# Nanobody substitutions against a Butyrivibrio sporulation protein

The starting design is a 116-residue nanobody that lies across the strands of its target, a Butyrivibrio sporulation protein, using all three CDRs and part of its framework.

Starting design: EVQLQASGGGLVQAGGSLRLSCAASRSISSALSSGWYRQAPGKQRELVASIFSNGGTFYPDSVKGRFAISRDNAENTVYLQMNSLKPEDTAVYYCNTVYPGEPPFWGQGTQVTVSS

Target: MKEFSPIITIHGNKELYIENFKKIYELRNELVKIMTDESIVNIKGNNLYVEYMNDSDIKIIGNLSEVKLSEV

Predicted structure:
């Protein structure tokens, strides 16, 4: 069964929201790495926390300094 | 596979306290984080408390100072102490654990109902 493509939304430099994520590789106050079907979302910053999460969606809050998409 | 069993919910009057427990089938000392989330009908599942591998904690403002997360690595159990409960805290509470390179694992949930 085909899943929907991931959607990444960034509000300013404070919030990052991913729809349709799959796995979490790193979850630290300075570094978060989240896998989607299309890319790994690498998030650098400080005071990074999960504000919201369910089985497919996740919202990171804090001070975002870099968001990089890398190959799965 | 990780199984999580959340318990400790119930009916409590406003101003009361409850302690939730989440027993894990895998060592929680190797998790990136453990946390408690809650969901009221028609709302998104929101964070209530997180504890990270280094012991650091995070709380949203709505519960800061009233709720405390802790863990017991020997019992593979994560706890949420909820004090000064308000009707707005009424929700199903879910625990989770996050391990490197895996999807998040979730418990079934335990109902907390706070009456005025």
């Amino acid at each position: 069964m085909k899943e929907f493509s991931p959607i990444i939304t960034i509000h300013g430099n404070k919030e990052l929201y991913i729809e349709n994520f799959k796995k979490i590789y790193e979850l630290r106050n300075e570094l978060v790495k989240i896998m989607t079907d299309e890319s790994i979302v690498n998030i650098k910053g400080n005071n990074l926390y999960v504000e919201y999460m369910n089985d497919s969606d996740i919202k990171i809050i804090g001070n975002l300094s870099e968001v990089k998409l890398s190959e799965v | 596979e990780v199984q999580l069993q959340a318990s400790g919910g119930g009916l409590v009057q406003a101003g009361g306290s409850l302690r939730l427990s989440c027993a894990a089938s895998r060592s929680i000392s190797s998790a990136l984080s453990s946390g408690w989330y809650r969901q009221a009908p028609g709302k998104q599942r929101e964070l209530v408390a997180s504890i990270f591998s280094n012991g650091g904690t995070f709380y949203p403002d709505s519960v800061k100072g009233r709720f405390a997360i802790s863990r017991d690595n020997a019992e593979n159990t994560v706890y949420l102490q909820m004090n000064s409960l308000k009707p707005e805290d009424t929700a199903v509470y879910y625990c989770n654990t996050v391990y490197p390179g895996e999807p998040p694992f979730w418990g079934q949930g335990t109902q907390v109902t706070v009456s005025s």

Numbering is sequential along each chain. Binder Leu32 and Val98 cover target Ile24, Glu26 and Leu27, while binder Phe52 and Phe58 meet target Tyr49. The framework rests along target Val50 to Asp55. All structures and effects on binding described here come from computation rather than measurement. Each design is compared with the baseline, the best design so far.

## Y99F

Y99F is predicted to spare affinity. Either ring at this CDR3 position only grazes target Ile24, and binder Trp106 loses its hydrogen bond to target Asp55 without evident cost. Tyr99 stays.

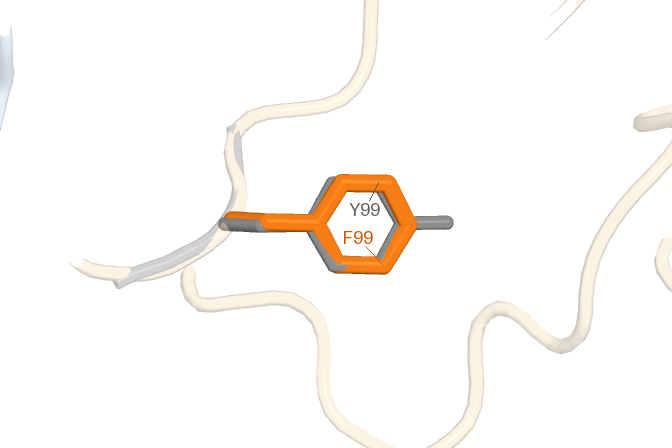
Y99F, with the old side chain gray and the new one orange; target residues, blue in other close-ups, are too distant to draw. Throughout, dashed lines are the polar contacts of just the one model drawn; some don't hold up in repeat predictions, and the text doesn't count them.

## L32R+E102Y

Computed for L32R+E102Y: weaker binding. In the baseline, CDR1 Leu32 rests against target Glu26 and Leu27, while CDR3 Glu102 skims target Lys23 and Ile24. The variant cannot be placed reliably, leaving the cause unresolved, and both substitutions are dropped.

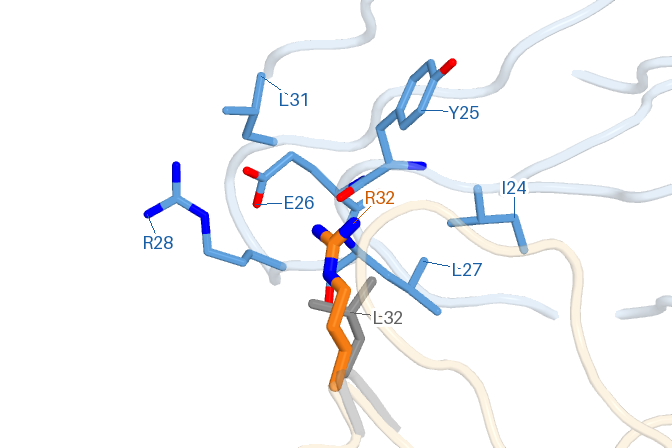
L32R laid onto the baseline pose, beside target Glu26, Leu27 and Arg28.

## V98G

V98G looks like a step backward in the prediction and is discarded. Glycine removes the CDR3 side chain that sits against target Ile24 and Leu27. Lost hydrophobic packing is a plausible cause, though the new pose is uncertain.

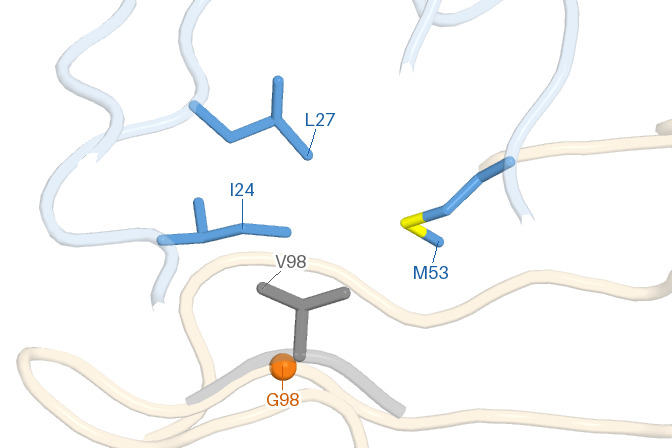
V98G with target Ile24, Leu27 and Met53.

## V98G+P100A

When V98G+P100A enters the baseline, predicted binding is greatly weakened. CDR3 Pro100 only brushes target Ile24 and Tyr25, yet the pair fares worse than V98G alone. No reliable pose emerges, but alanine near a new glycine may leave the loop too flexible. Neither is kept.

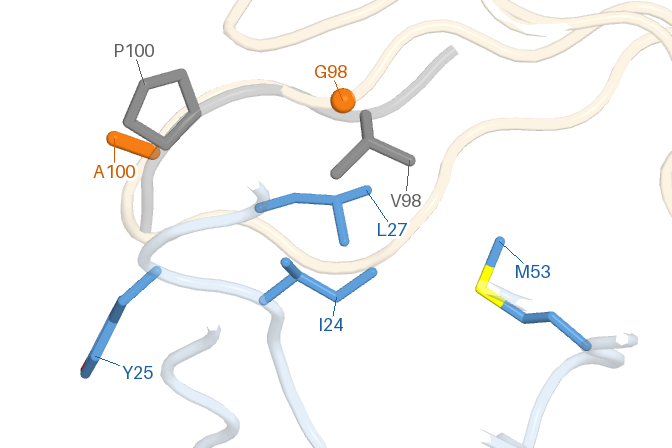
V98G+P100A with target Ile24, Tyr25, Leu27 and Met53.

## P100R

With P100R in place, the binder is expected to bind better. Where proline made only glancing contact, arginine lies against target Tyr25, hydrogen-bonds to its backbone and forms a salt bridge with target Glu26. Its reach and positive charge appear to suit this strand. P100R joins the baseline.

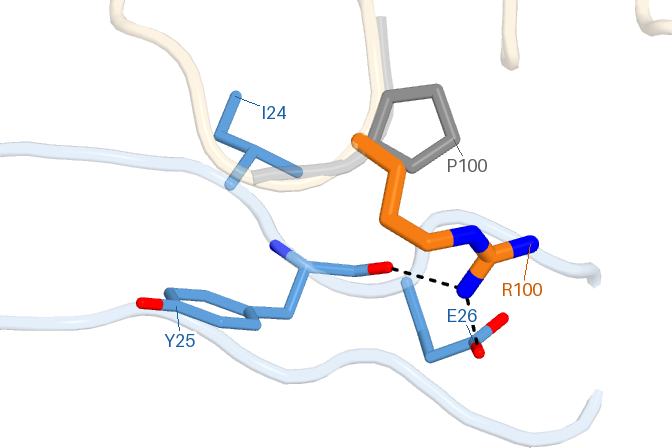
P100R with target Ile24, Tyr25 and Glu26.

## L32I

Relative to the baseline, L32I makes the modelled interaction stronger and is carried forward. Isoleucine keeps the packing against target Glu26 but not Leu27, while binder Leu47 gains contact with target Val50. The different branching may subtly reseat the binder, although the contacts offer no clear explanation.

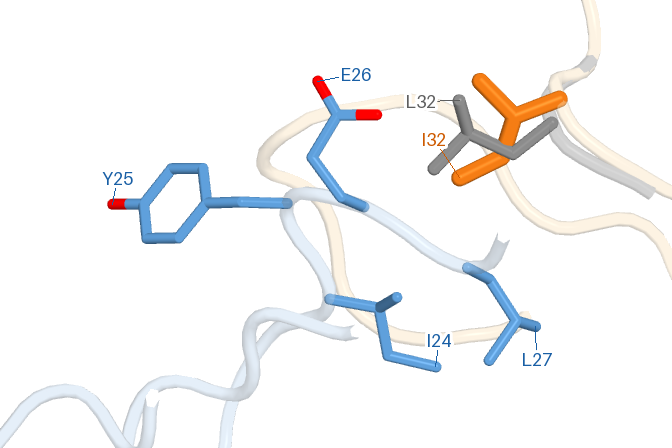
L32I with target Ile24 through Leu27.

## Y99W+R100L

Y99W+R100L severely compromises predicted affinity and is dropped. Tryptophan enlarges a peripheral CDR3 residue, while leucine cannot reproduce arginine's polar bonds to target Tyr25 and Glu26. That loss is the likelier cause, but there is no dependable pose to confirm it.

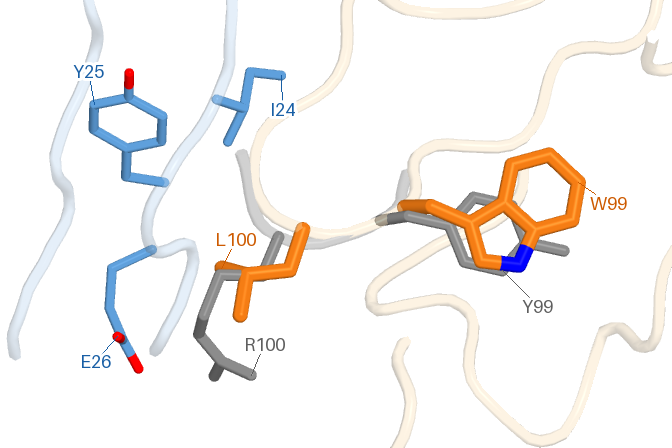
Y99W+R100L with target Ile24, Tyr25 and Glu26.

## S33Y+F58R

S33Y+F58R yields tighter computed binding. In CDR1, Ser33 hardly reached target Leu27, whereas tyrosine spans the hydrophobic patch of target Leu27, Val50 and Met53. In CDR2, Arg58 retains phenylalanine's contact with target Tyr49, adds target Ile61 and forms a salt bridge with target Glu51.

Binder Phe52 also settles against target Leu27, Arg28 and Asn29, while the framework gives up some contacts with target Val50, Tyr52 and Met53. Either substitution could drive the gain, and both enter the baseline.

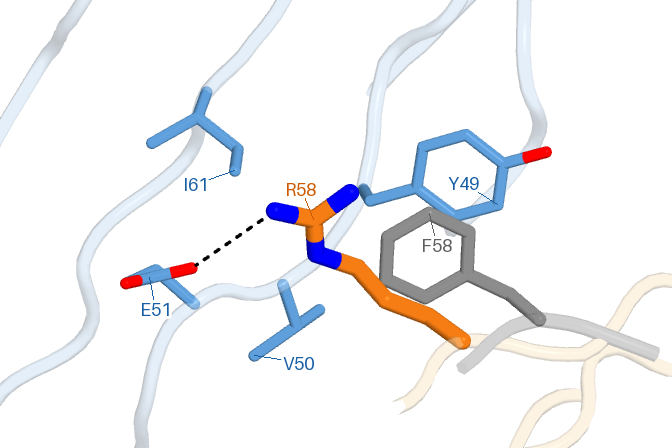
F58R with target Tyr49, Val50, Glu51 and Ile61.

## R58Y+V98F

R58Y+V98F looks like a large step backward in the model. Binder Tyr58 still meets target Tyr49 but loses target Ile61 and the Glu51 salt bridge. Binder Phe98 touches the same residues as valine, yet binder Tyr33 loses target Met53, perhaps through crowding. Both substitutions may contribute, and neither is retained.

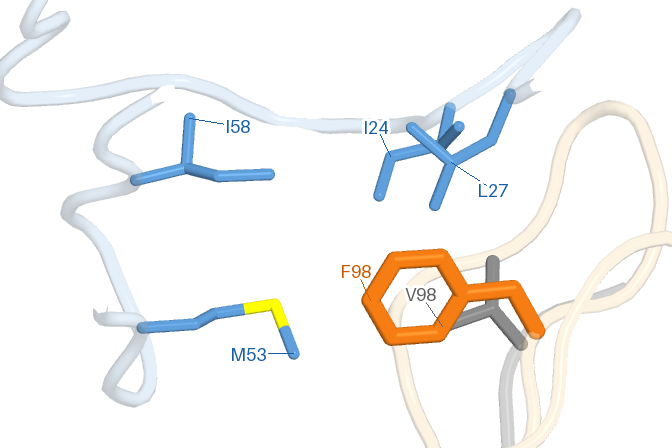
V98F with target Ile24, Leu27, Met53 and Ile58.

## N96L+G101W

Introducing N96L+G101W into CDR3 sharply weakens predicted binding. Leu96 turns a faint contact with target Met53 into packing, and Trp101 keeps glycine's backbone hydrogen bond to target Ile24 while reaching target Tyr25. However, binder Tyr33 and Tyr37 lose target Met53, and binder Phe52 loses target Asn29. The added bulk may displace more useful contacts. The baseline stands.

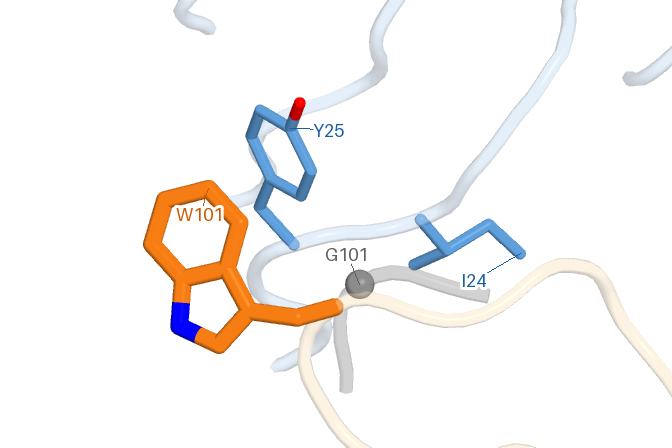
G101W with target Ile24 and Tyr25.

## F52T+P103Q

With F52T+P103Q, the binder is expected to bind about the same. Threonine gives up the CDR2 ring's packing against target Leu27, Arg28, Asn29 and Tyr49. CDR3 Gln103, like proline, only skims target Lys22 and Lys23. Binder Tyr37 and Val98 also shed contacts, so the structure does not explain the tie. Neither is adopted.

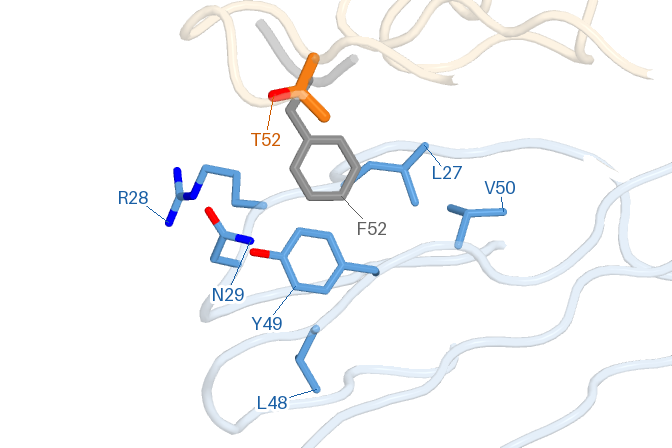
F52T with target Leu27, Arg28, Asn29 and Tyr49.

## Y99R

Against the baseline, Y99R makes the predicted interaction weaker. Arginine, like tyrosine, scarcely reaches target Ile24, but neighbouring binder Val98 loses target Leu27. This suggests an indirect effect on the shape of CDR3. Tyr99 remains.

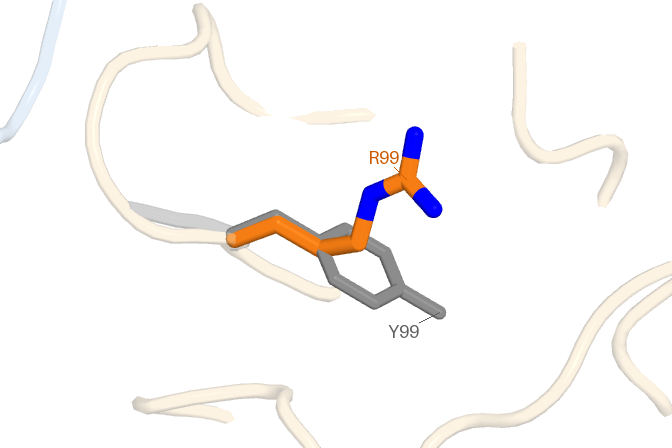
Y99R, with no target residue near enough to draw.

## T57L+E102Y

T57L+E102Y leaves predicted affinity intact. CDR2 position 57 stays at the fringe of target Tyr49. CDR3 position 102, by now hydrogen-bonded to target Ile24, keeps that bond, presumably because it involves only backbone atoms. The pair is not carried forward.

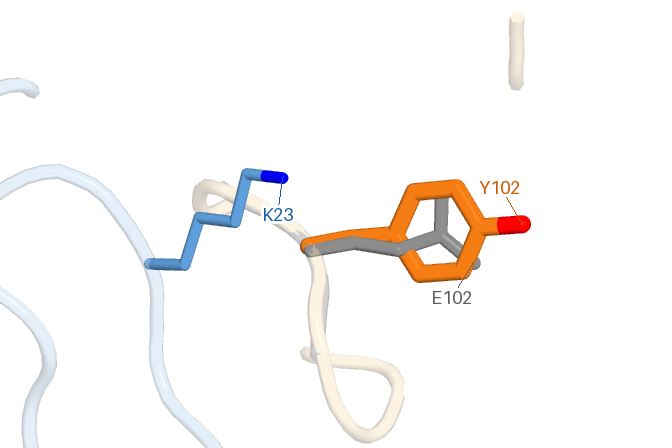
E102Y with target Lys23.

## N54D

Computed for N54D: essentially unaltered binding. CDR2 Asn54 hydrogen-bonds to target Asn29, whereas aspartate merely brushes it, suggesting that this bond contributes little. The baseline keeps asparagine.

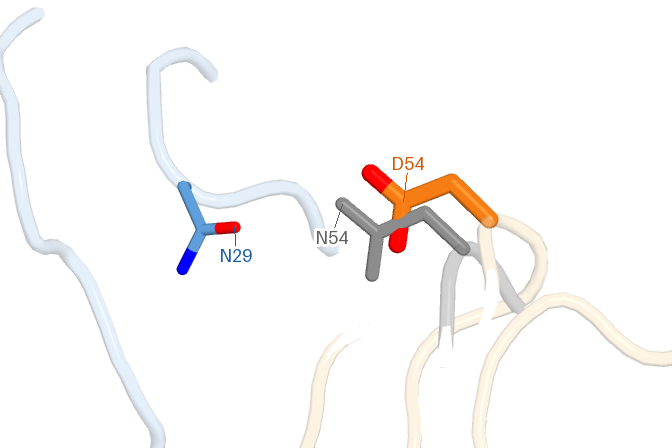
N54D with target Asn29.

## G56S+T57I

G56S+T57I looks like an improvement in the prediction. CDR2 Gly56 had no stable target contact, but serine hydrogen-bonds to target Asn29 and Tyr49. Binder Ile57, like threonine, only grazes that tyrosine. The small hydroxyl side chain is the likelier contributor, though it is not tested alone. Both join the baseline.

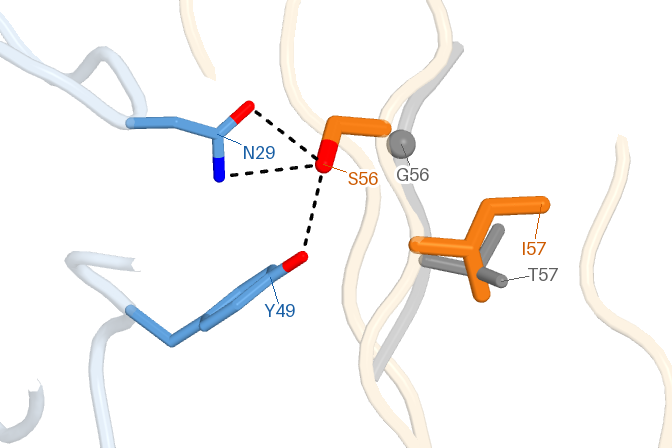
G56S+T57I with target Asn29 and Tyr49.

## R58S+E102Y

When R58S+E102Y is introduced, modelled binding is much weaker, and the pair is discarded. The pose is uncertain, but serine lacks the length and charge with which arginine engages target Tyr49, Ile61 and Glu51. Since E102Y was tolerated alongside T57L, R58S is the more probable cause.

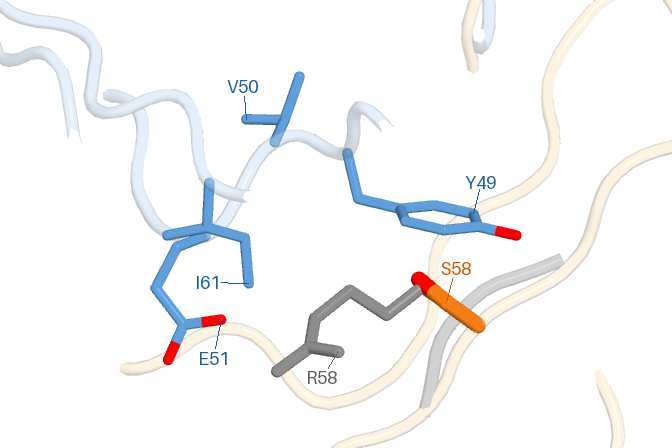
R58S laid onto the baseline pose, with target Tyr49, Glu51 and Ile61.

## I32T

With I32T in place, the binder is predicted to bind worse. In this baseline, binder Ile32 contacts both target Glu26 and Leu27. Threonine trades that packing for a hydrogen bond to the target Leu27 backbone, apparently too little to replace the nonpolar contact. Isoleucine stays.

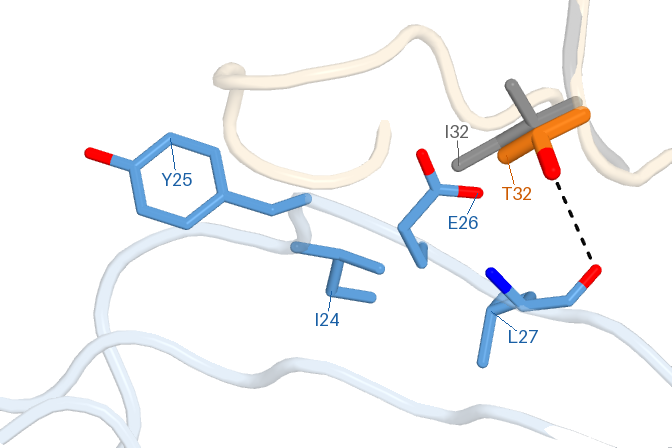
I32T with target Ile24 through Leu27.

## Y99W

Relative to the baseline, Y99W makes the computed interaction neither stronger nor weaker, and it is not adopted. Tryptophan, like tyrosine, only brushes target Ile24. This tolerance further implicates R100L in the earlier Y99W+R100L result, although the baseline has since changed.

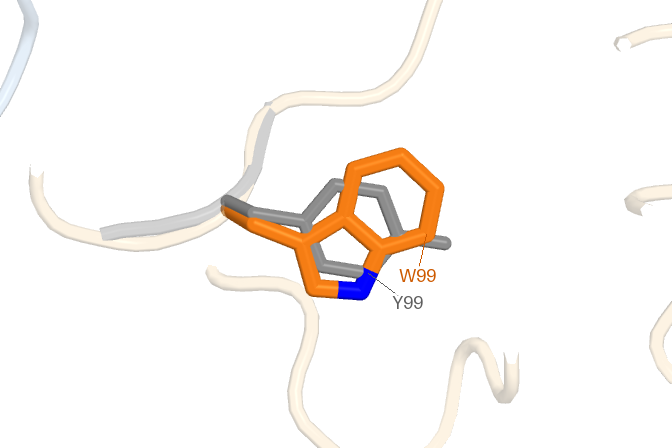
Y99W, with no target residue close enough to show.

## L32I+S33Y+G56S+T57I+F58R+P100R

The best design carries these six substitutions. It is predicted to bind far better than the starting design, with a confidently modelled interface.

Final design: EVQLQASGGGLVQAGGSLRLSCAASRSISSAIYSGWYRQAPGKQRELVASIFSNGSIRYPDSVKGRFAISRDNAENTVYLQMNSLKPEDTAVYYCNTVYRGEPPFWGQGTQVTVSS

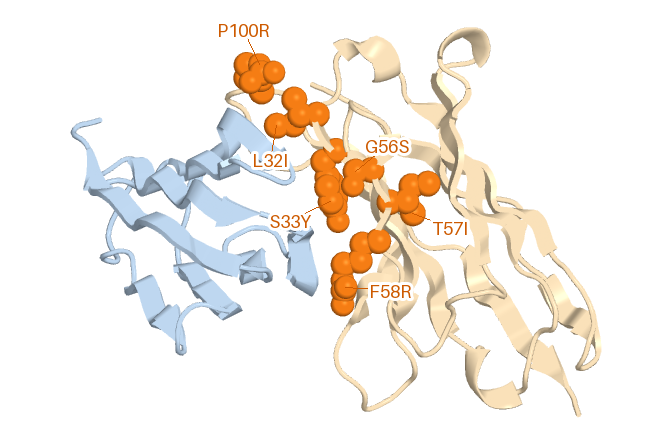
The final complex, with the target pale blue, the binder pale orange and the substituted side chains as orange spheres.

## What the target wants from a binder

The predictions favor a hydrophobic center flanked by salt bridges. Binder Ile32, Tyr33 and Val98 cover the patch around target Ile24, Leu27, Val50 and Met53, suggesting branched aliphatic side chains at 32 and 98 and an aromatic at 33. Arginines at binder positions 58 and 100 pair with target Glu51 and Glu26, and a small hydroxyl at 56 bridges target Asn29 and Tyr49. Binder Gly101 and Glu102 hold target Ile24 through the backbone, while binder Pro104 and Trp106 rest against target Met53.

The predictions disfavor glycine at binder position 98, threonine at 32 and arginine at 99, where the aromatics tested are interchangeable. They also weigh heavily against the paired substitutions that replace either salt-bridging arginine or add bulk at 96 and 101, even when new contacts appear.